# Predicted interface between a three-helix minibinder and a DUF5986 family protein

## The covered surface

The target is a DUF5986 family protein from Lactobacillales, and the chain shown may be one domain of it. The binder covers a surface that is both basic and greasy: lysines and arginines stand among tryptophans, a phenylalanine, a tyrosine and smaller nonpolar residues, many of them in loops. Such a surface offers partners for acidic side chains and for nonpolar ones, often within a few residues of each other.

The binder is a 71-residue minibinder. Its helices 1 and 3 make nearly all the contacts. Both the structures and the effects on binding described here are a prediction model's plausible estimates; none has been measured.

Target sequence: MKIDDNSMRDLVGAFTRSIKGDLEQNSIENDFVTANGEALYSWNYIFGSISKSAISNGLRYIVVNRNKIWKFVAVLSEDEEELVLFFKEKNLRNITSKFEGRPFHYLSCLLIKNAYLNGQEVVHQSTLFDSFDIDKKKEIYEKRTYEAQKMLKEDFDKIKTIYVCSKEEISGNVVSVTMNLFNERGEVVSQEDITKYMTLDYENTSAMNNANDKTPTIPKLKSEFNRDKEKPSIPREKRREKRENE

Starting binder sequence: SLEERIDEVYDKMEDMLNHPEKVSVKDAKEMIAETRALMEIVPLEDAGLLEEGLMVFVDPMENYFGVPLEN

A model of the two together, with the target as the first chain:
Amino acid sequence: MKIDDNSMRDLVGAFTRSIKGDLEQNSIENDFVTANGEALYSWNYIFGSISKSAISNGLRYIVVNRNKIWKFVAVLSEDEEELVLFFKEKNLRNITSKFEGRPFHYLSCLLIKNAYLNGQEVVHQSTLFDSFDIDKKKEIYEKRTYEAQKMLKEDFDKIKTIYVCSKEEISGNVVSVTMNLFNERGEVVSQEDITKYMTLDYENTSAMNNANDKTPTIPKLKSEFNRDKEKPSIPREKRREKRENE
Amino acid sequence: SLEERIDEVYDKMEDMLNHPEKVSVKDAKEMIAETRALMEIVPLEDAGLLEEGLMVFVDPMENYFGVPLEN
Repeated sequence: MKIDDNSMRDLVGAFTRSIKGDLEQNSIENDFVTANGEALYSWNYIFGSISKSAISNGLRYIVVNRNKIWKFVAVLSEDEEELVLFFKEKNLRNITSKFEGRPFHYLSCLLIKNAYLNGQEVVHQSTLFDSFDIDKKKEIYEKRTYEAQKMLKEDFDKIKTIYVCSKEEISGNVVSVTMNLFNERGEVVSQEDITKYMTLDYENTSAMNNANDKTPTIPKLKSEFNRDKEKPSIPREKRREKRENE
Repeated sequence: SLEERIDEVYDKMEDMLNHPEKVSVKDAKEMIAETRALMEIVPLEDAGLLEEGLMVFVDPMENYFGVPLEN
């Protein structure tokens, strides 16, 4: 993988950040008396943090629009030949465990770029796709290619490999991060534990080491992002004028 | 039409995500079941997009309610 250690540390830090501080700031600015909507802002804060982290490391990101309620951010390597997707491990397992039944999920479509890795998987099993005749396989491939071209636009031809960065959460806390490489069929080619790139500050919490402790302490992930973010940018913004004409 | 049902499902999920205080656990489970049932009868391209929507819907709602919404 071509993204360097410092860039990966910043991207993983952004991907795994706690958003408690951002939600608290938003509550203060809007005078909220409840925590309603807290979970609904989480991806917008995380993708905002990922995009800022990419720019500060000289990397491009892309925003992909899939449907009315889902947009996601993906990060390009410096030479633009590698694309990193970000998933919760639970969602990744759900998609890959039933991959043949999901021929047009966005992961399934993007993984056509990884076709050169077919035969390098750790475990190969015959799939329903393997039993399709040539015409059916061609139709699925053409539709997947079309969807991938729509998603990647001008970057489609340069991207050679799709990586999937996944995080495992227990009770809302990130406990591990994995860099996954799949073949075109969603079969594992490699998995690397990259949890070392998380910023975990348990031993350095203010309660243990600091005489100037303030309470409460927000976990330290991206000070520039937290400092610059006065208002969430996207999910509840005023989109009102265009909604009724669809 | 099937296209209209797809649009209605997206609109419902979006509304529930924006107004979770008006949503019961039962409502959220019914939304998931309705969406998965629709996935079985639409073209596979639309089923893929609907499942992407469910990924975005289920996790925030589970966090909001503090309980699992799927097995």

In the starting complex, helix 1 of the binder lies near target residues N67, K68 and I69, with D7 and D11 both paired with K68. Helix 3 runs from P103 and F104 of the target, past R66 and R102, to W70, K88 and K90. Each design below carries one substitution and is compared with the parent sequence, meaning the best sequence up to that point.

## Helix 1 against N67 and K68

The first design carries Y10L. In the parent sequence, Y10 of the binder lies on helix 1 and rests against target residues N67 and K68. The predicted effect is negative, and the parent sequence is kept. With L10 the model no longer settles on a trustworthy placement of the binder, so no new contacts can be read. Leucine is nonpolar but lacks the aromatic ring and hydroxyl of tyrosine, which probably suits the polar N67 and K68 less well.

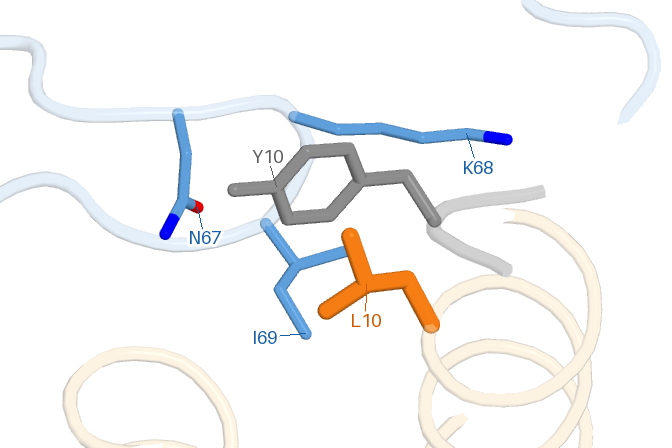
Close-up of Y10L near target residues N67, K68 and I69, with the old side chain in gray, the new one in orange and the target's residues in blue. Here and below, any dashes link polar atoms that lie close in one sampled model; the discussion ignores those that don't recur across predictions.

One turn along the same helix, D11 forms a salt bridge with K68 of the target. The next design carries D11E, which lengthens the side chain and keeps its negative charge. The substitution is predicted to be harmless, with no clear gain or loss, and the parent sequence stays as it is. The binder shifts slightly, and E11 now only grazes K68. The retained charge may be why so little changes.

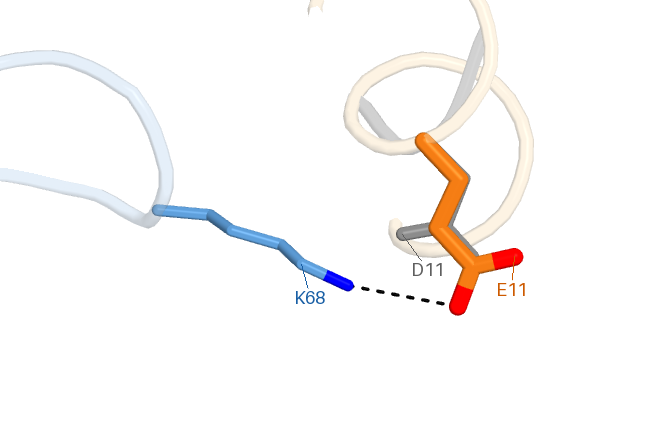
Close-up of D11E beside target residue K68.

## Helix 3, from R66 to N36

Y64 sits near the end of helix 3, where it packs against target residue N36 and hydrogen-bonds to it. Y64V removes both the ring and the hydroxyl. This too is predicted to be harmless, and the parent sequence is unchanged. V64 still packs on N36 and also reaches A39. The new nonpolar contact possibly offsets the lost hydrogen bond.

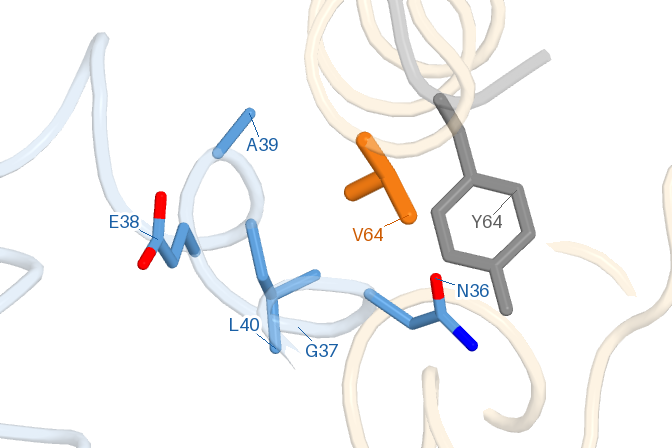
Close-up of Y64V near target residues N36, G37, E38, A39 and L40.

E52, in the middle of helix 3, has a fuller set of contacts. It forms a salt bridge with R66 of the target, packs on R66, H105 and Y106, and hydrogen-bonds to the backbone of Y106. E52Q keeps the size of the side chain and removes its charge. The predicted effect is negative, and the substitution is not carried forward. The placement of the binder becomes uncertain. Because glutamine is so close to glutamate in size, the missing negative charge opposite R66 is the likeliest reason.

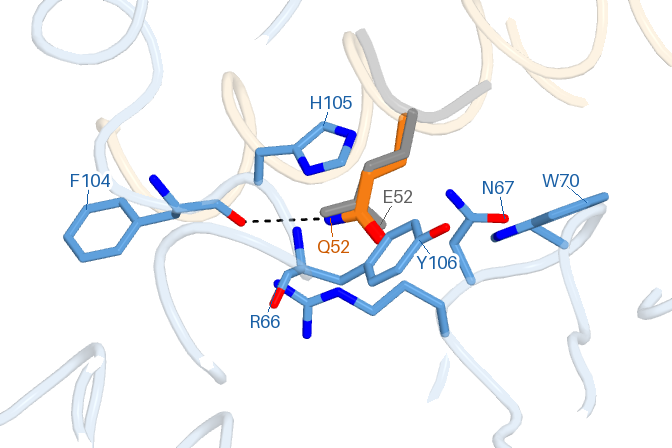
Close-up of E52Q near target residues R66, N67, W70, F104, H105 and Y106.

Further along the helix, E62 forms a salt bridge with K90 of the target. E62S replaces it with a short, uncharged side chain. The design is predicted to bind about as well as the parent sequence, which is retained. S62 makes no lasting contact with the target, and L17, on helix 1, loses its packing on L40. This salt bridge therefore appears to contribute little by itself, perhaps because it is E62's only contact.

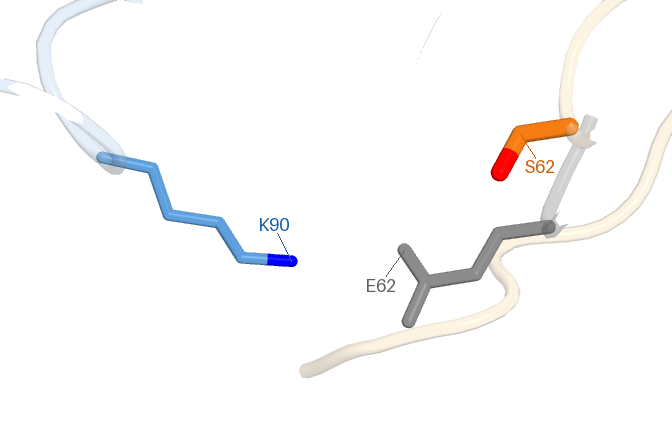
Close-up of E62S beside target residue K90.

## Helix 3 beside F104 and at its outer face

G48 lies on helix 3 close to F104 and H105 of the target, and with no side chain it makes only slight contact with either. G48A adds a single methyl group. The substitution is predicted to be helpful, and A48 becomes part of the parent sequence. A48 now packs on F104, while the shifted pose costs L44 its packing on P103 and D59 its packing on K88. The small nonpolar side chain probably suits the aromatic ring of F104.

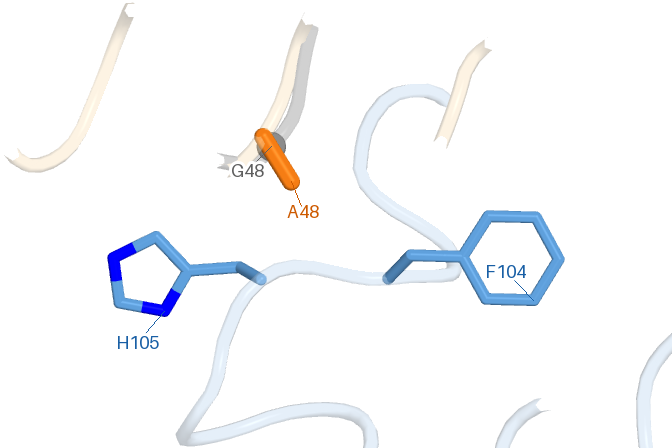
Close-up of G48A near target residues F104 and H105.

N63 is also on helix 3 but has no lasting contact with the target. N63E exchanges a neutral polar side chain for an acidic one. The predicted effect is positive, and E63 joins A48 in the parent sequence. E63 itself still makes no steady contact. The pose shifts, however, and on helix 1 Y10 gains packing on I69 and L17 gains packing on Y41. The direct contacts do not explain the gain; a negative charge facing a largely basic surface may help at a distance.

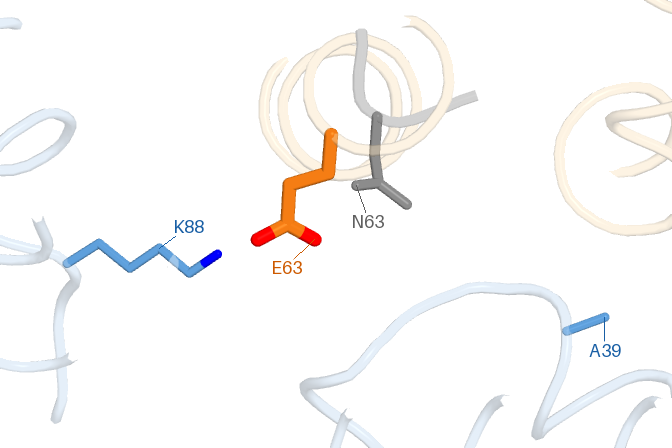
Close-up of N63E near target residues A39 and K88.

## Acidic residues opposite R66, K68 and R102

In this parent sequence E52 still pairs with R66, packs on H105 and Y106, and hydrogen-bonds to the backbone of Y106. E52R reverses its charge. The predicted effect is strongly negative, and E52 is kept. The model cannot place this binder with confidence. An arginine here would bring a second positive charge towards R66, and the two probably repel each other.

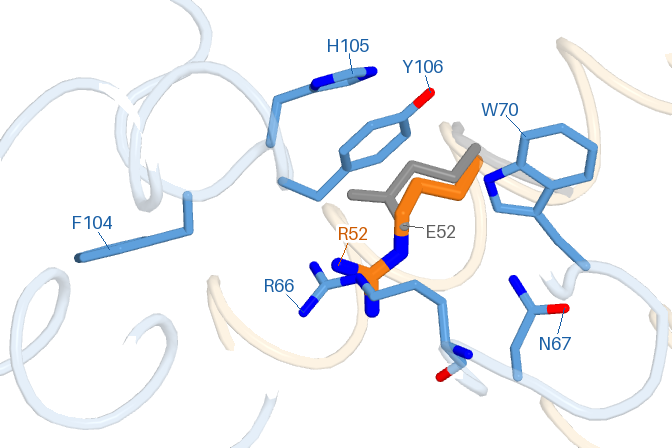
Close-up of E52R, laid onto the earlier design's pose, near target residues R66, N67, W70, F104, H105 and Y106.

D11E is then made again, now in the parent sequence that carries A48 and E63. D11 forms its salt bridge with K68 as before. The substitution is again predicted to be harmless, and D11 remains. This time E11 keeps the salt bridge, although L17 loses its packing on Y41 as the pose shifts. Either acidic side chain seems able to serve opposite K68.

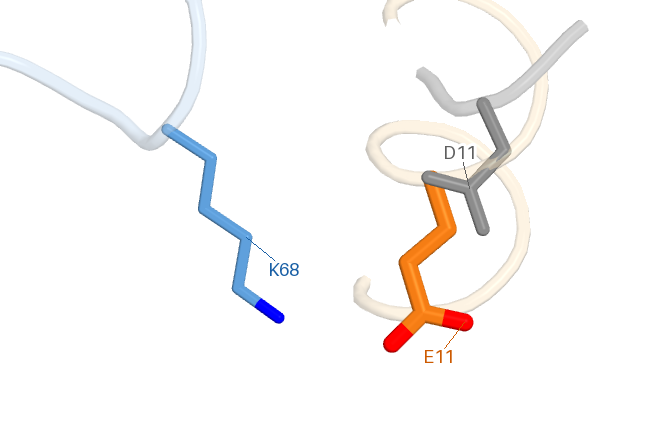
Close-up of D11E beside target residue K68, in the parent sequence with A48 and E63.

E51, next to E52 on helix 3, packs on R102 of the target and forms a salt bridge with it. E51R replaces the negative charge with a positive one. It is predicted to be very harmful, and the parent sequence stands. No reliable placement is found for this design either. Two arginines facing each other would replace an attractive pair with a repulsive one, which is the probable cause.

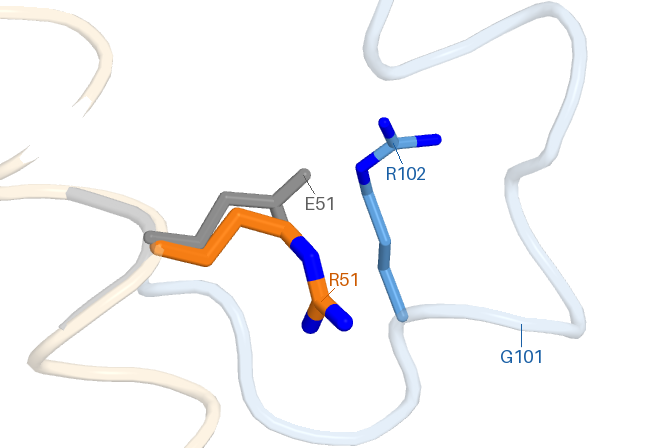
Close-up of E51R, laid onto the earlier design's pose, near target residues G101 and R102.

## Helix 1 from N18 to D7

N18, near the end of helix 1, touches target residue N36 only lightly. N18D makes this side chain acidic with little change in size. The predicted effect is negative, and N18 is retained. D18 has only a faint contact with L40. Elsewhere, E63 gains a hydrogen bond to S42 and L17 loses its packing on Y41. That loss also appears in the harmless D11E design, so it is not a sufficient explanation, and the contacts leave the result largely unexplained.

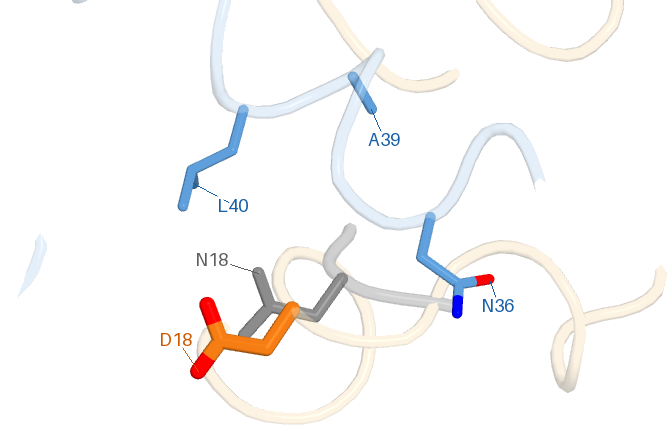
Close-up of N18D near target residues N36, A39 and L40.

At the other end of helix 1, D7 forms a salt bridge with K68, the same lysine that D11 engages. D7E extends the side chain and preserves the charge. The design is predicted to be equivalent to the parent sequence, which does not change. E7 has no steady contact with the target, and L17 again loses Y41. D11 is still present as an acidic partner for K68, which may explain why the lost salt bridge matters so little.

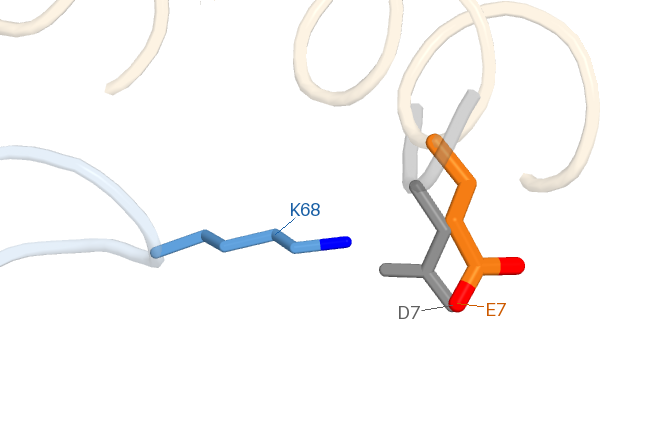
Close-up of D7E beside target residue K68.

## The middle of helix 3 over W70 and K88

D59 is on helix 3 and hydrogen-bonds to N91 of the target, in a neighborhood that includes K88 and K90. D59Y introduces a large aromatic side chain with no charge. The predicted effect is negative, and D59 stays. Y59 only brushes N91, and M55 loses its packing on both W70 and N91. The loss of a small acidic group close to two lysines is a plausible reason.

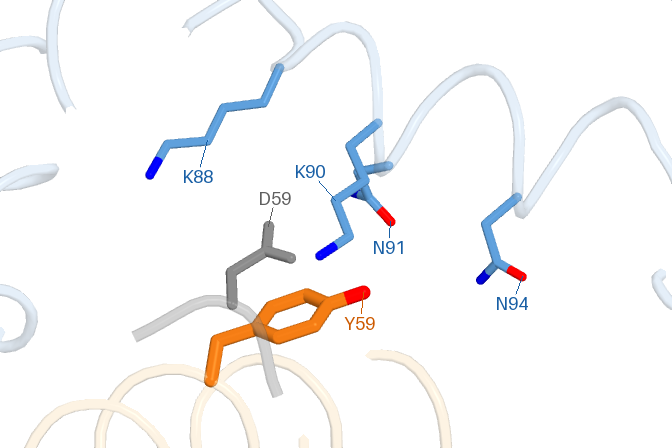
Close-up of D59Y near target residues K88, K90, N91 and N94.

L49, on the same helix, packs on R66 of the target, while its backbone hydrogen-bonds to N67. L49N swaps a nonpolar side chain for a polar one. This is predicted to be harmful, so L49 is kept. The new design is not short of contacts: the side chain of N49 hydrogen-bonds to the backbone of R66, the backbone bond to N67 persists, and N49 packs on N67. M55, however, loses its packing on W70. The added polar contacts probably do not make up for the lost nonpolar surface.

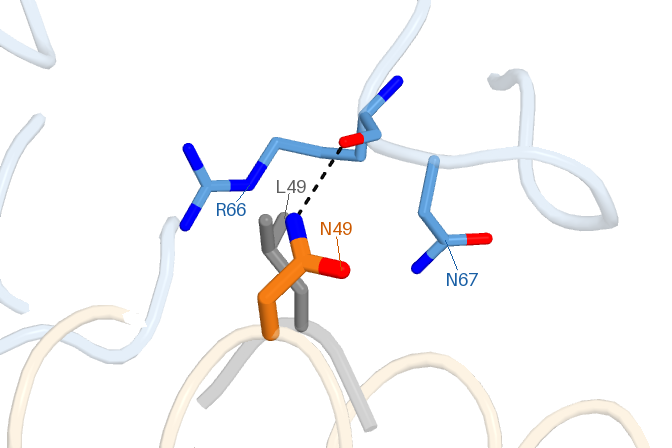
Close-up of L49N near target residues R66 and N67.

P60 follows D59 and makes only slight contact with L40 of the target. P60T replaces the proline with a small polar residue. The predicted effect is positive, and T60 enters the parent sequence beside A48 and E63. T60 touches L40 as lightly as P60 does. The one contact gained is distant, with L44 packing on P103, so the contacts do not show why this substitution helps.

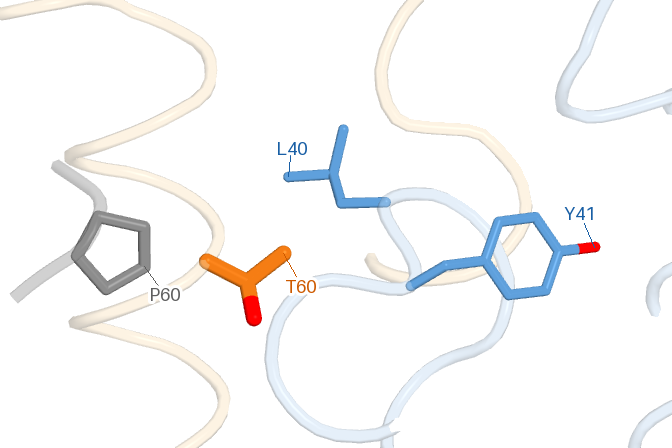
Close-up of P60T near target residues L40 and Y41.

V56 faces the target from helix 3 and packs on I69 and W70. V56L enlarges the side chain and keeps it nonpolar. The substitution is predicted to be helpful, and L56 is carried forward. L56 holds I69 and W70 and also packs on W43. Nearby, D59 gains a hydrogen bond to W43, packing on K88 and a salt bridge with K90. The larger nonpolar side chain probably fills more of the space between the two tryptophans.

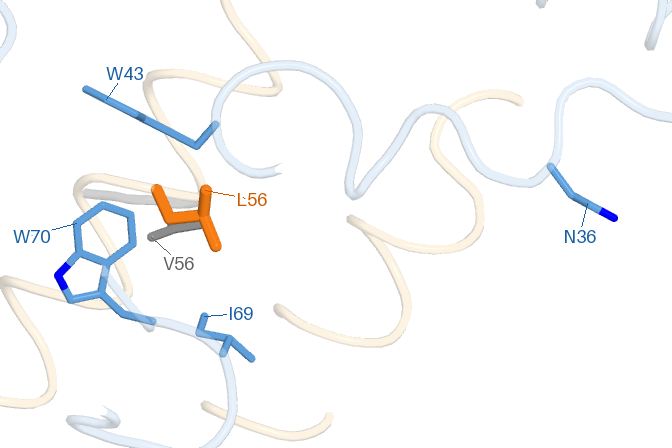
Close-up of V56L near target residues N36, W43, I69 and W70.

## Loop contacts of L17 and E52

L17 on helix 1 now meets the target through a hydrogen bond between its own backbone and that of A39. L17K gives this position a long, positively charged side chain. The predicted effect is neutral, and L17 remains in the parent sequence. K17 only skims L40 and I69, and the backbone bond is gone, but D7 regains a salt bridge with K68. That gain may balance the loss.

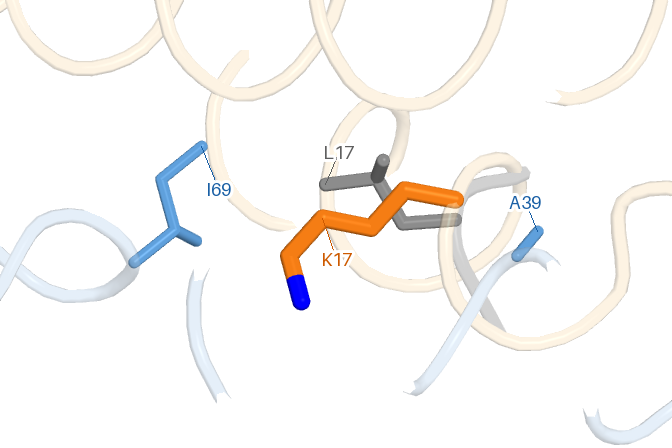
Close-up of L17K near target residues A39 and I69.

E52 in this parent sequence packs on R66, W70, H105 and Y106, keeps its salt bridge with R66 and hydrogen-bonds to the backbone of Y106. E52Y offers an aromatic, uncharged side chain instead. The predicted effect is strongly negative, and E52 is retained. Once more the binder has no dependable placement. Aromatic neighbors alone evidently do not favor tyrosine here, probably because it cannot replace the negative charge opposite R66.

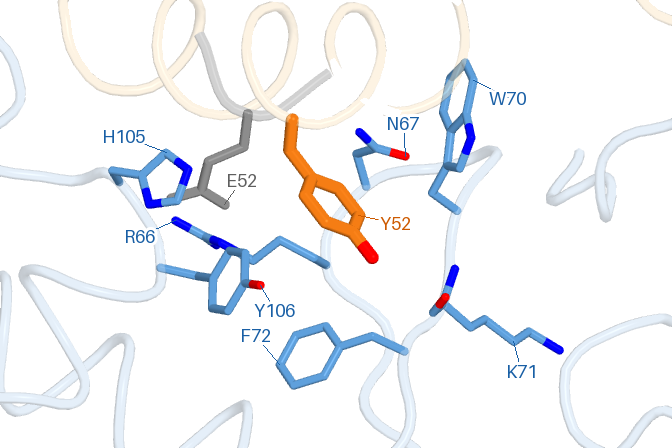
Close-up of E52Y near target residues R66, N67, W70, K71, F72, H105 and Y106.

## The complete interface

The best design overall is the parent sequence with G48A, N63E, P60T and V56L. It is predicted to bind far better than the starting binder, and its modelled interface is confident.

Final binder sequence: SLEERIDEVYDKMEDMLNHPEKVSVKDAKEMIAETRALMEIVPLEDAALLEEGLMLFVDTMEEYFGVPLEN

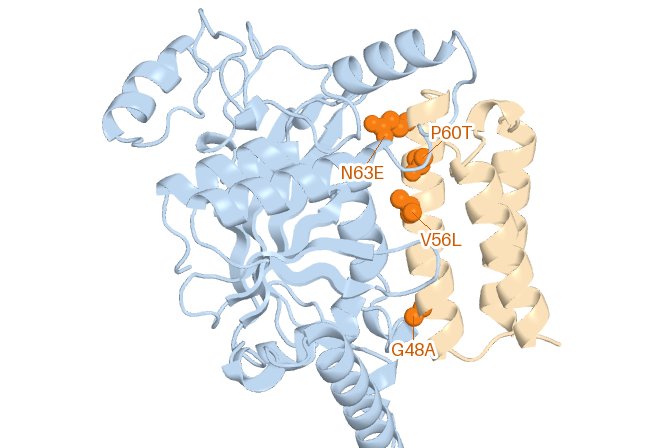
The whole final complex, with the target in pale blue, the binder in pale orange and the side chains that differ from the start as orange spheres.

## What this target wants from a binder

The predictions favor a binder that sets acidic side chains against the target's basic residues and nonpolar ones against its aromatic residues. The clearest requirement is at positions 51 and 52 of helix 3. E52 faces R66, and a neutral, a positive and an aromatic replacement are all predicted to be harmful. E51 faces R102, where a positive charge is strongly disfavored; neutral residues are untested there. D59, near K88, K90 and N91, is also favored over a bulky tyrosine.

Between these charges, helix 3 needs nonpolar side chains of the right size: a small alanine at 48 against F104, leucine at 49 beside R66, and leucine at 56 against W43, I69 and W70. Polar asparagine at 49 is disfavored even though it finds hydrogen bonds. On helix 1, tyrosine is preferred to leucine at 10, beside N67 and K68.

Other positions are more forgiving. Aspartate and glutamate appear interchangeable at 7 and 11 near K68, although no uncharged residue is tried at either. Serine at 62, lysine at 17 and, in the starting sequence, valine at 64 are each tolerated. Glutamate at 63 and threonine at 60 are favored and aspartate at 18 is disfavored, for reasons the contacts do not settle. M13, E14, L44, E45 and M55 also touch the target in the final model, but their importance remains untested.

The main things to avoid are positive charges facing R66 or R102 and the loss of the acidic group at 52. A count of contacts is also a poor guide by itself, since some designs lose contacts without predicted harm and others gain them without predicted benefit.